# Editing an antibody against methylated-DNA--protein-cysteine methyltransferase

The surface this antibody covers is a patchwork of loops and helices, with basic side chains, exposed backbone and a hydrophobic stretch. It belongs to methylated-DNA--protein-cysteine methyltransferase, a DNA repair protein.

Target sequence: MPKDTFKNSNLSFSEHIYQLLLDVPKGKITTYSALAAAANSRAVRAVGSAMRKNPYPIIVPCHRVIKSNGQIGDYALGGKAIKAKLLQLEGIEVVDGQVQNLAAVLFDFSNR

Starting antibody Fv: VH: EVTLKESGPALVKPTQTLTLTCTFSGFSLSTEYELFGWIRQPPGKALEWLANIFLDIIELYNPSLKNRLTISKDTSKNQVVLTMTNMDPVDTATYYCARYRPSGIKVWGQGTMVTVSS VL: DIQMTQSPSSLSASVGDRVTITCLASEDIDDLLAWYQQKPGKAPKLLIYAADTLESGVPSRFSGSGSGTDYTLTISSLQPEDFATYYCQQNKNYPYTFGGGTKVEIK

The predicted pose of the binder on its target:
């Protein structure tokens, strides 16, 4: 997006979060707190709300947003079980709702 | 706008296998990113979730009915199919096809009444 | 399984009344709750998703609130077309259970 267009847009908080989330590729994950921080916000609960209301699942990869402790958390489109299977299809190992090798698969917003 | 229509037998004998077809029509020929499911409602009773299918390969089933249910999707025919084995009179219900939005069922079919009796 | 306890099971109200219906989940469902309206002989219709968000085309007299285990559907001023049965459903984990329903009748 051009700098002037972005500055002049009336992006909601959710739209900003969705744009940041588009940078998280297949095979990588982020956390609710890391995503909030990338948006210059401490509103972690608001990130969770944006995930539950995501109108473009898969395209905007809310299934790649997990808890800081490595638990995958909830998923608005068919629940936690769908989320676990989506992550596994993307090559992320999930055992009993826990992401394995968390440090290896975390996305770093500073590298985008 | 997408609509859903259930089809299948109105009467099934105990022990028989029920096959219900949900045909979706209207705009949206690509359904790989959409969650579909089946819900039933016995006469005068609450709704009961049966199964979901997502991406043609991710299937979830109500654990109390898991051994009796199969859900599949045929995108070329715009169809979602539910098969339920070993039908019993307690399975008498209206069966609904469902298309989801995140956090809810956005579109319901009109429902099809299935009676299980001898 | 997450159990959804809906109350009351029925109520009688007049046009213009404020109506509240509650759902209690047996565990925290993290706002993953939907409300549906069902009229006799018809399929259910989505009113509220994600606990508090109004579905497109649903009148603003409907609202959802609550968190954790306790959720409420409110109709601020009941209209003739609102006489129906209302159901909640949790979307957190399968089986995706419904409440028992609340029948809203004309007084």
């Amino acid at each position: 997006m051009p700098k002037d267009t972005f500055k002049n847009s009336n992006l909601s908080f959710s739209e900003h979060i969705y744009q940041l989330l588009l940078d998280v590729p297949k095979g990588k994950i982020t956390t609710y707190s890391a995503l909030a921080a990338a948006a210059n916000s401490r509103a972690v609960r608001a990130v969770g709300s944006a995930m539950r209301k995501n109108p473009y699942p898969i395209i905007v990869p809310c299934h790649r947003v997990i808890k800081s402790n490595g638990q995958i958390g909830d998923y608005a489109l068919g629940g936690k079980a769908i989320k676990a299977k989506l992550l596994q299809l993307e090559g992320i190992e999930v055992v009993d709702g826990q992401v394995q090798n968390l440090a290896a698969v975390l996305f770093d917003f500073s590298n985008r | 706008e997408v609509t859903l229509k259930e089809s299948g037998p109105a009467l099934v004998k105990p022990t028989q296998t029920l096959t219900l077809t949900c045909t979706f029509s209207g705009f949206s020929l690509s359904t790989e990113y959409e969650l579909f499911g089946w819900i039933r409602q016995p006469p005068g009773k609450a709704l009961e979730w049966l199964a979901n299918i997502f991406l043609d390969i991710i299937e979830l089933y109500n654990p109390s009915l898991k051994n009796r249910l199969t859900i599949s999707k045929d995108t070329s025919k715009n169809q979602v199919v539910l098969t339920m084995t070993n039908m019993d009179p307690v399975d008498t219900a209206t069966y609904y096809c469902a298309r989801y939005r995140p956090s809810g069922i956005k579109v319901w079919g009109q429902g099809t009444m299935v009676t299980v009796s001898s | 399984d997450i159990q959804m306890t809906q109350s009351p099971s029925s109520l009688s109200a007049s046009v213009g009344d404020r109506v509240t219906i509650t759902c209690l989940a047996s565990e925290d469902i993290d706002d993953l709750l939907a409300w549906y309206q069902q009229k006799p002989g018809k399929a259910p219709k989505l009113l509220i998703y994600a606990a508090d968000t109004l579905e497109s085309g649903v009148p603003s007299r409907f609202s959802g609130s609550g968190s954790g285990t306790d959720y409420t559907l409110t109709i601020s001023s009941l209209q003739p077309e609102d006489f129906a049965t209302y159901y909640c459903q949790q979307n957190k984990n399968y089986p995706y259970t419904f409440g028992g329903g609340t029948k809203v009748e004309i007084k």

Every structure and outcome here is a computational prediction, not a measurement.

Antibody residues carry the label VH or VL and are numbered sequentially along each chain; unlabelled residues belong to the target. Each candidate is built on, and compared with, the best design so far, called the template.

## VL Tyr49 to Phe

Q: What happens when this framework tyrosine loses its hydroxyl?

A: The modelled interaction stays about the same. The tyrosine only grazes Lys53 and the phenylalanine makes no lasting contact, so there seems little to lose. The template stands.

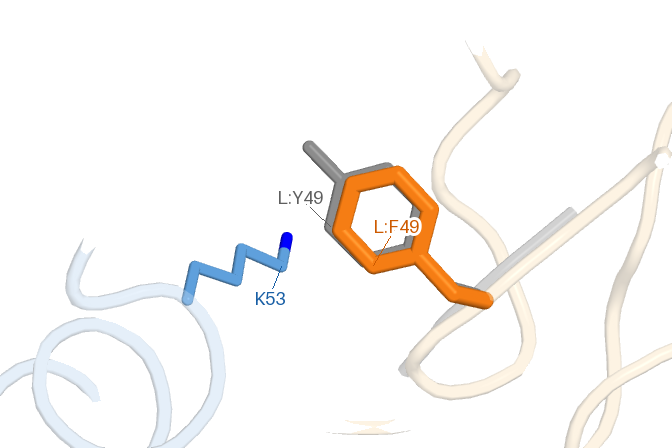
VL Tyr49 to Phe beside Lys53, with the old side chain gray, the new one orange and the target blue. Each close-up shows one of several predicted models, with close polar atoms joined by dashes; the description keeps to bonds found in a majority of the models.

## VH Leu35 to Ile

Q: How does moving a side-chain branch in CDR-H1 play out?

A: The modelled interaction gets weaker, and the edit is dropped. Both isomers rest against Leu77, but contacts with Gly79, Lys85 and Leu89 disappear elsewhere. Branching nearer the backbone may nudge neighbouring loops.

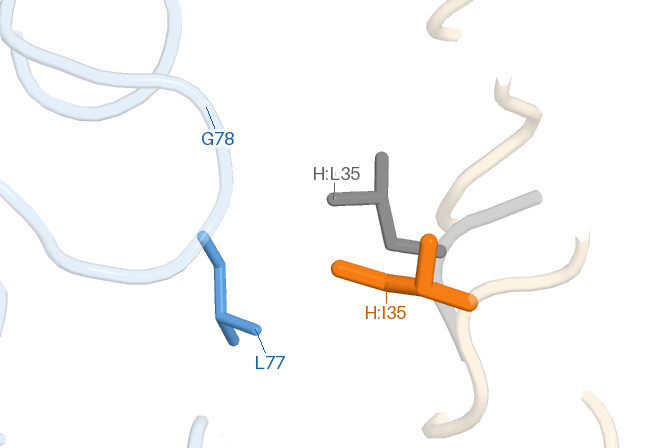
VH Leu35 to Ile, with Leu77 and Gly78.

## VL Leu32 to Ile

Q: What does the same swap do in CDR-L1?

A: It makes the modelled interaction stronger, and this candidate becomes the template. Isoleucine keeps Arg52 and Ala76 but lets go of Asp74. VL Asp30 gains a salt bridge to Arg52, VH Arg101 a hydrogen bond to the Lys53 backbone, and VH Pro102 a contact with Ala76. These gains apparently outweigh CDR-H2 contacts lost at Lys85, Leu86 and Leu89.

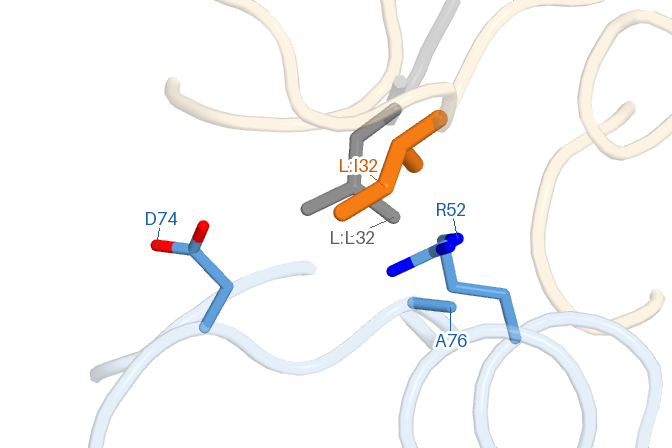
VL Leu32 to Ile, with Arg52, Asp74 and Ala76.

## VH Arg101 to Gln

Q: What follows from a shorter, neutral side chain in CDR-H3?

A: The modelled interaction weakens, so arginine stays. It donates a hydrogen bond to the Lys53 backbone, whereas glutamine merely brushes Ala76 and Leu77, probably lacking the reach.

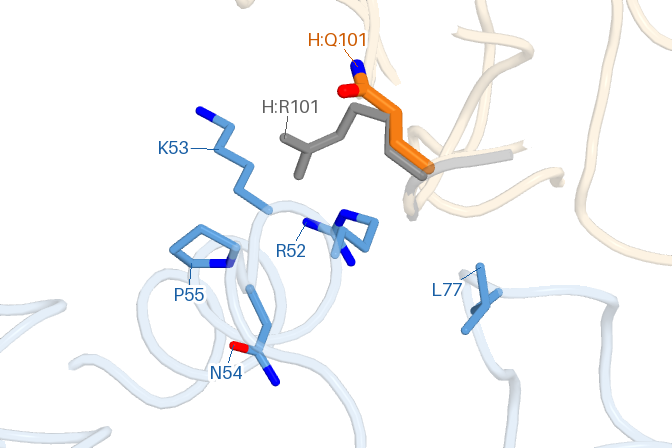
VH Arg101 to Gln, with Arg52, Lys53, Asn54, Pro55 and Leu77.

## VL Tyr49 to Phe and VL Tyr96 to Phe

Q: What if both tyrosines shed their hydroxyls?

A: The modelled interaction gets stronger, and both edits enter the template. Either ring at VL position 49 now lies against Lys53. VL Phe96 presses on Gly78, where the tyrosine hydrogen-bonded to the backbone, perhaps sparing the cost of burying a polar group. The earlier neutral result for VL Phe49 points toward VL Phe96, but it comes from a different template, so the credit remains uncertain.

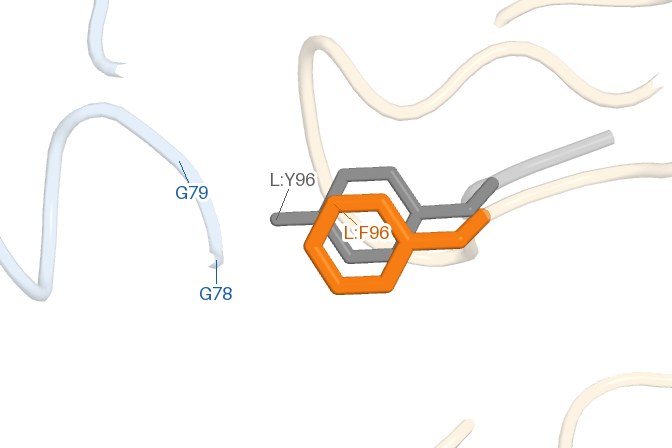
VL Tyr96 to Phe, with Gly78 and Gly79.

## VL Lys92 to Arg

Q: Does the kind of positive charge matter here in CDR-L3?

A: The modelled interaction is essentially unchanged, and lysine remains. Arginine keeps the contact with Asp74 and adds a salt bridge, whose benefit may be offset by pulling both charges away from water.

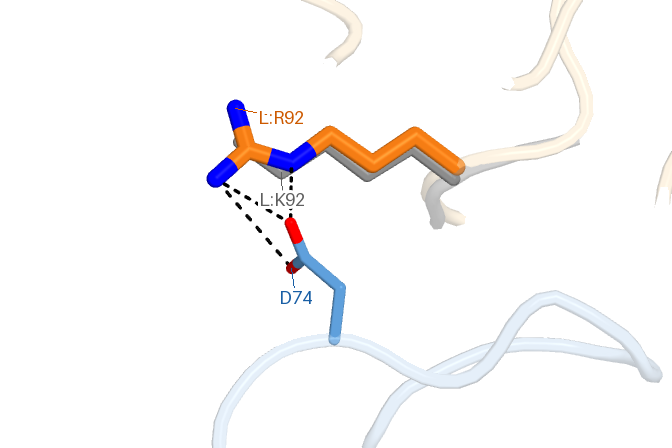
VL Lys92 to Arg, with Asp74.

## VL Asn91 to Ser and VL Phe96 to Tyr

Q: How does a smaller polar residue fare alongside a restored hydroxyl?

A: This candidate has a weaker modelled interaction and is set aside. Like the asparagine, VL Ser91 only skims Tyr75 and Gly79, and it also grazes Ala76. VL Tyr96 stays against Gly78 and regains its backbone hydrogen bond. The result fits a preference for phenylalanine there, though the serine could also be responsible.

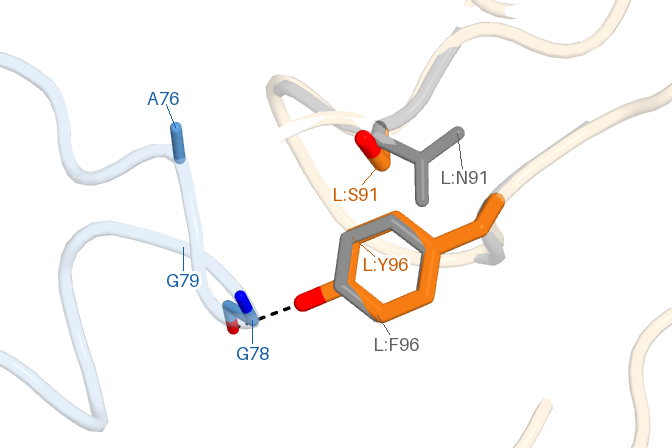
VL Phe96 to Tyr and VL Asn91 to Ser, with Ala76, Gly78 and Gly79.

## VH Leu60 to Trp

Q: What does a bulky aromatic side chain do in CDR-H2?

A: It leaves the modelled interaction about level, and the template stands. Leucine touches Ile82, and tryptophan covers Ala81 too. Elsewhere, new contacts with Arg52, Asn54 and Leu86 appear, while VH Phe54 leaves target Ile58 and VH Ile58 leaves Ile82. Gains and losses may cancel.

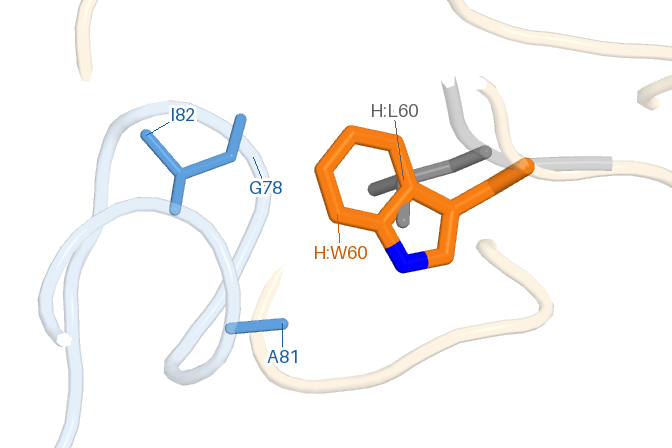
VH Leu60 to Trp, with Gly78, Ala81 and Ile82.

## VH Leu60 to Glu

Q: And an acidic side chain at that position?

A: The modelled interaction grows stronger, making this the template. Glutamate gives up Ile82 and hardly reaches Ala81, and VH Phe54 again leaves target Ile58. However, VH Leu35 picks up Ile82, VH Arg101 bonds to the Asn54 backbone, and VL Lys92 forms a salt bridge with Asp74. Given the tryptophan result, packing at this position looks dispensable, and the benefit is probably indirect.

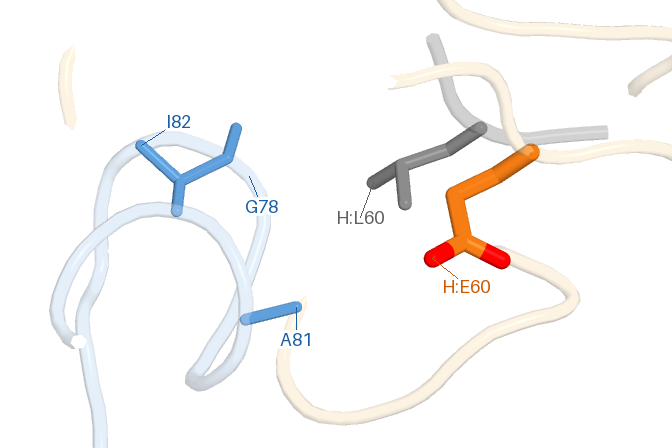
VH Leu60 to Glu, with Gly78, Ala81 and Ile82.

## VH Pro102 to Tyr and VL Asp30 to Gln

Q: What comes of an aromatic ring in CDR-H3 and one less charge in CDR-L1?

A: The modelled interaction becomes far weaker, and neither edit is kept. Proline nestles among Pro57, Ala76 and Leu77; tyrosine lies against Asn54 and Pro55 instead, and VH Arg101 loses its bonds to the target backbone. VL Gln30 retains a backbone hydrogen bond to Arg52 but forfeits the salt bridge, while removing a negative charge near Asp74. A reshaped CDR-H3 is a plausible cause, but the two effects cannot be separated.

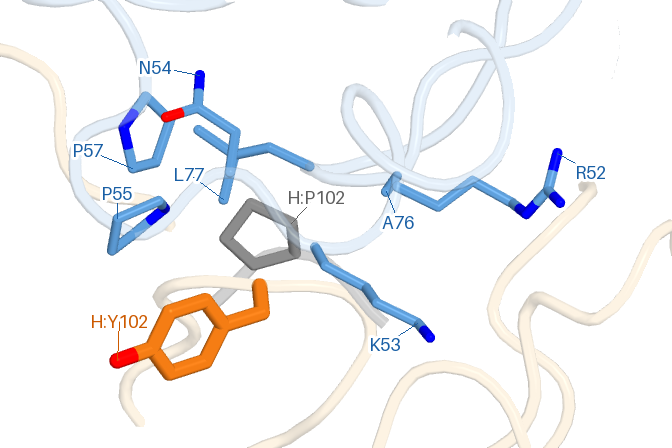
VH Pro102 to Tyr, with target residues including Asn54, Pro55, Pro57, Ala76 and Leu77.

## VL Asp52 to Tyr

Q: What happens when an acid in CDR-L2 turns aromatic?

A: Little changes in the strength of the modelled interaction, so aspartate stays. Its salt bridge to Lys53 goes, tyrosine finds no steady partner, and VL Thr53 also releases Lys53. At Asp74, VL Ile32 gains a contact while VL Lys92 loses its bridge. These polar links may contribute little overall.

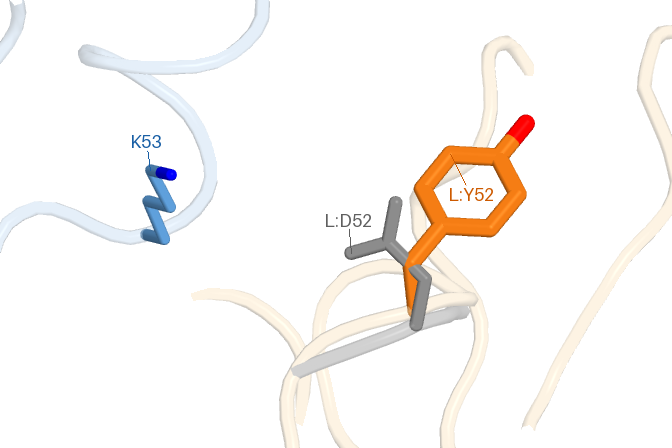
VL Asp52 to Tyr, with Lys53.

## VH Phe54 to Val and VH Ile57 to His

Q: How does CDR-H2 respond to one smaller and one more polar residue?

A: The modelled interaction gets weaker, and the template is retained. Phenylalanine spans Ile82 and Leu86, but valine reaches only Ile82. Isoleucine leans on Lys85, while histidine just brushes Leu89. Poorer hydrophobic cover of this helix is a likely reason, with either edit possibly to blame.

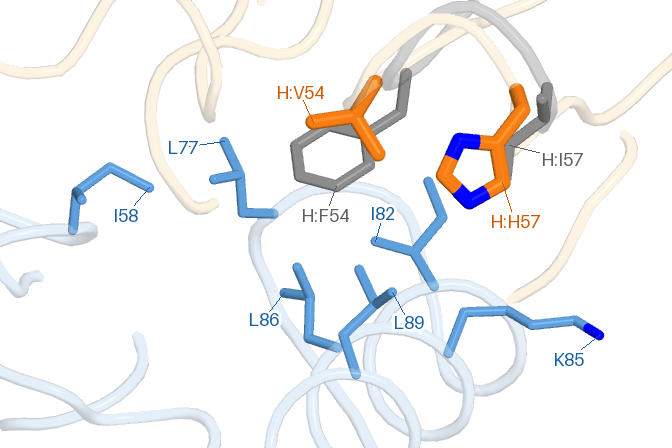
VH Phe54 to Val and VH Ile57 to His, with target Ile58, Leu77, Ile82, Lys85, Leu86 and Leu89.

## VL Asp31 to Tyr and VL Tyr94 to His

Q: What if CDR-L1 gains a tyrosine while CDR-L3 gives one up?

A: The modelled interaction holds roughly steady, and neither edit is adopted. VL Tyr31 still lies against Arg52, without the aspartate's salt bridge. VL His94 loses the tyrosine's packing and hydrogen bond at Gly78. The contacts do not explain why these losses cost so little.

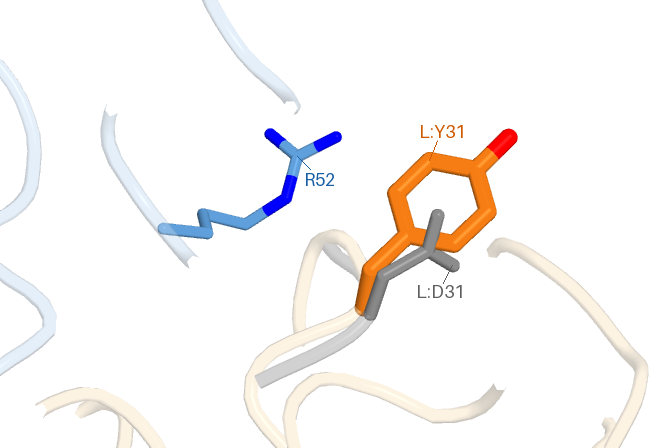
VL Asp31 to Tyr, with Arg52.

## VH Phe54 to Leu

Q: How does an aliphatic side chain compare with the ring?

A: Leucine gives a weaker modelled interaction and is discarded. It keeps Leu86 but loses Ile82, as does VH Leu35, and links to Asn54 and Asp74 also go. Neighbouring residues gain contacts with Leu86 and Leu89, apparently without compensating. As the valine candidate also suggests, the ring may be needed to span Ile82 and Leu86 together.

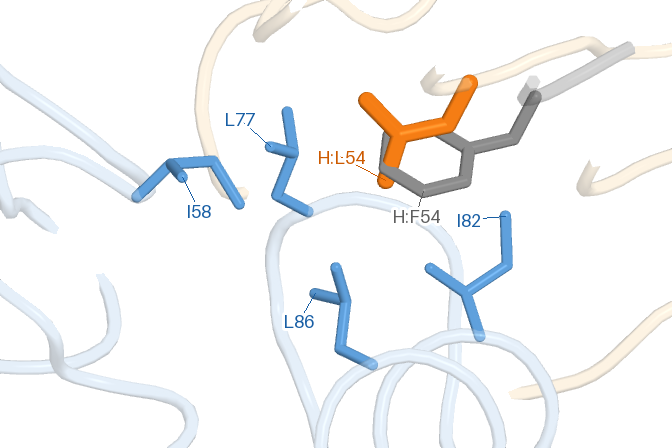
VH Phe54 to Leu, with target Ile58, Leu77, Ile82 and Leu86.

## VH Tyr33 to Ala and VL Phe49 to Asp

Q: What results when two rings become a methyl group and an acid?

A: The modelled interaction is much weaker, so the template stands. VH Ala33 loses the tyrosine's hold on target Ile58 and only grazes Pro57. VL Asp49 forms no steady contact, despite a charge opposite to that of Lys53, where the ring rested. VH Arg101 also loses its bonds to the target backbone. Lost aromatic packing may unsettle the interface, though each edit's share is unknown.

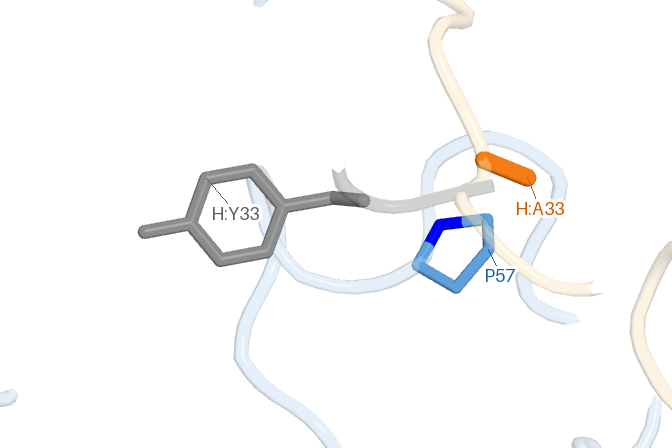
VH Tyr33 to Ala beside Pro57, with the old binder laid onto the new pose.

## The resulting design and what this target wants

The best design carries VL Leu32 to Ile, VL Tyr49 to Phe, VL Tyr96 to Phe and VH Leu60 to Glu. Its modelled interaction is far stronger than the starting antibody's, and its interface is predicted with confidence.

Final sequence: VH: EVTLKESGPALVKPTQTLTLTCTFSGFSLSTEYELFGWIRQPPGKALEWLANIFLDIIEEYNPSLKNRLTISKDTSKNQVVLTMTNMDPVDTATYYCARYRPSGIKVWGQGTMVTVSS VL: DIQMTQSPSSLSASVGDRVTITCLASEDIDDILAWYQQKPGKAPKLLIFAADTLESGVPSRFSGSGSGTDYTLTISSLQPEDFATYYCQQNKNYPFTFGGGTKVEIK

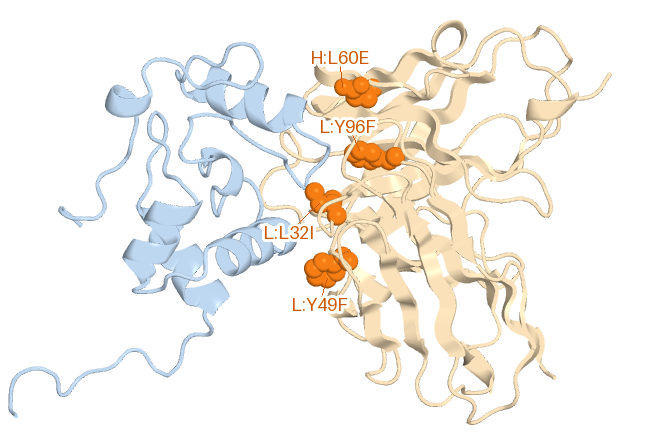
The whole final complex, with the target pale blue, the binder pale orange and side chains that differ from the start as orange spheres.

The predictions favor hydrophobic cover from VH: VH Phe54 across Ile82 and Leu86, VH Leu35 on Leu77 and Ile82, and probably VH Tyr33 on target Ile58. In CDR-H3, they favor a long hydrogen-bond donor, VH Arg101, for the Lys53 and Asn54 backbone. Beside it, compact VH Pro102 fits among Pro57, Ala76 and Leu77, and the untested VH Ser103 bonds to the target backbone.

In VL, the predictions favor VL Ile32 against Arg52 and Ala76, and the pair VL Phe49 and VL Phe96 against Lys53 and Gly78. At the fringe of the interface, VH position 60 does better with glutamate than with either hydrophobic residue tried.

They argue against shrinking VH Phe54, shortening and neutralizing VH Arg101, or rebranching VH Leu35, and most strongly against the paired edits that replace VH Pro102 and VL Asp30, or VH Tyr33 and VL Phe49. Several salt bridges come and go with little predicted effect, so shape appears a better guide on this surface than charge pairing alone.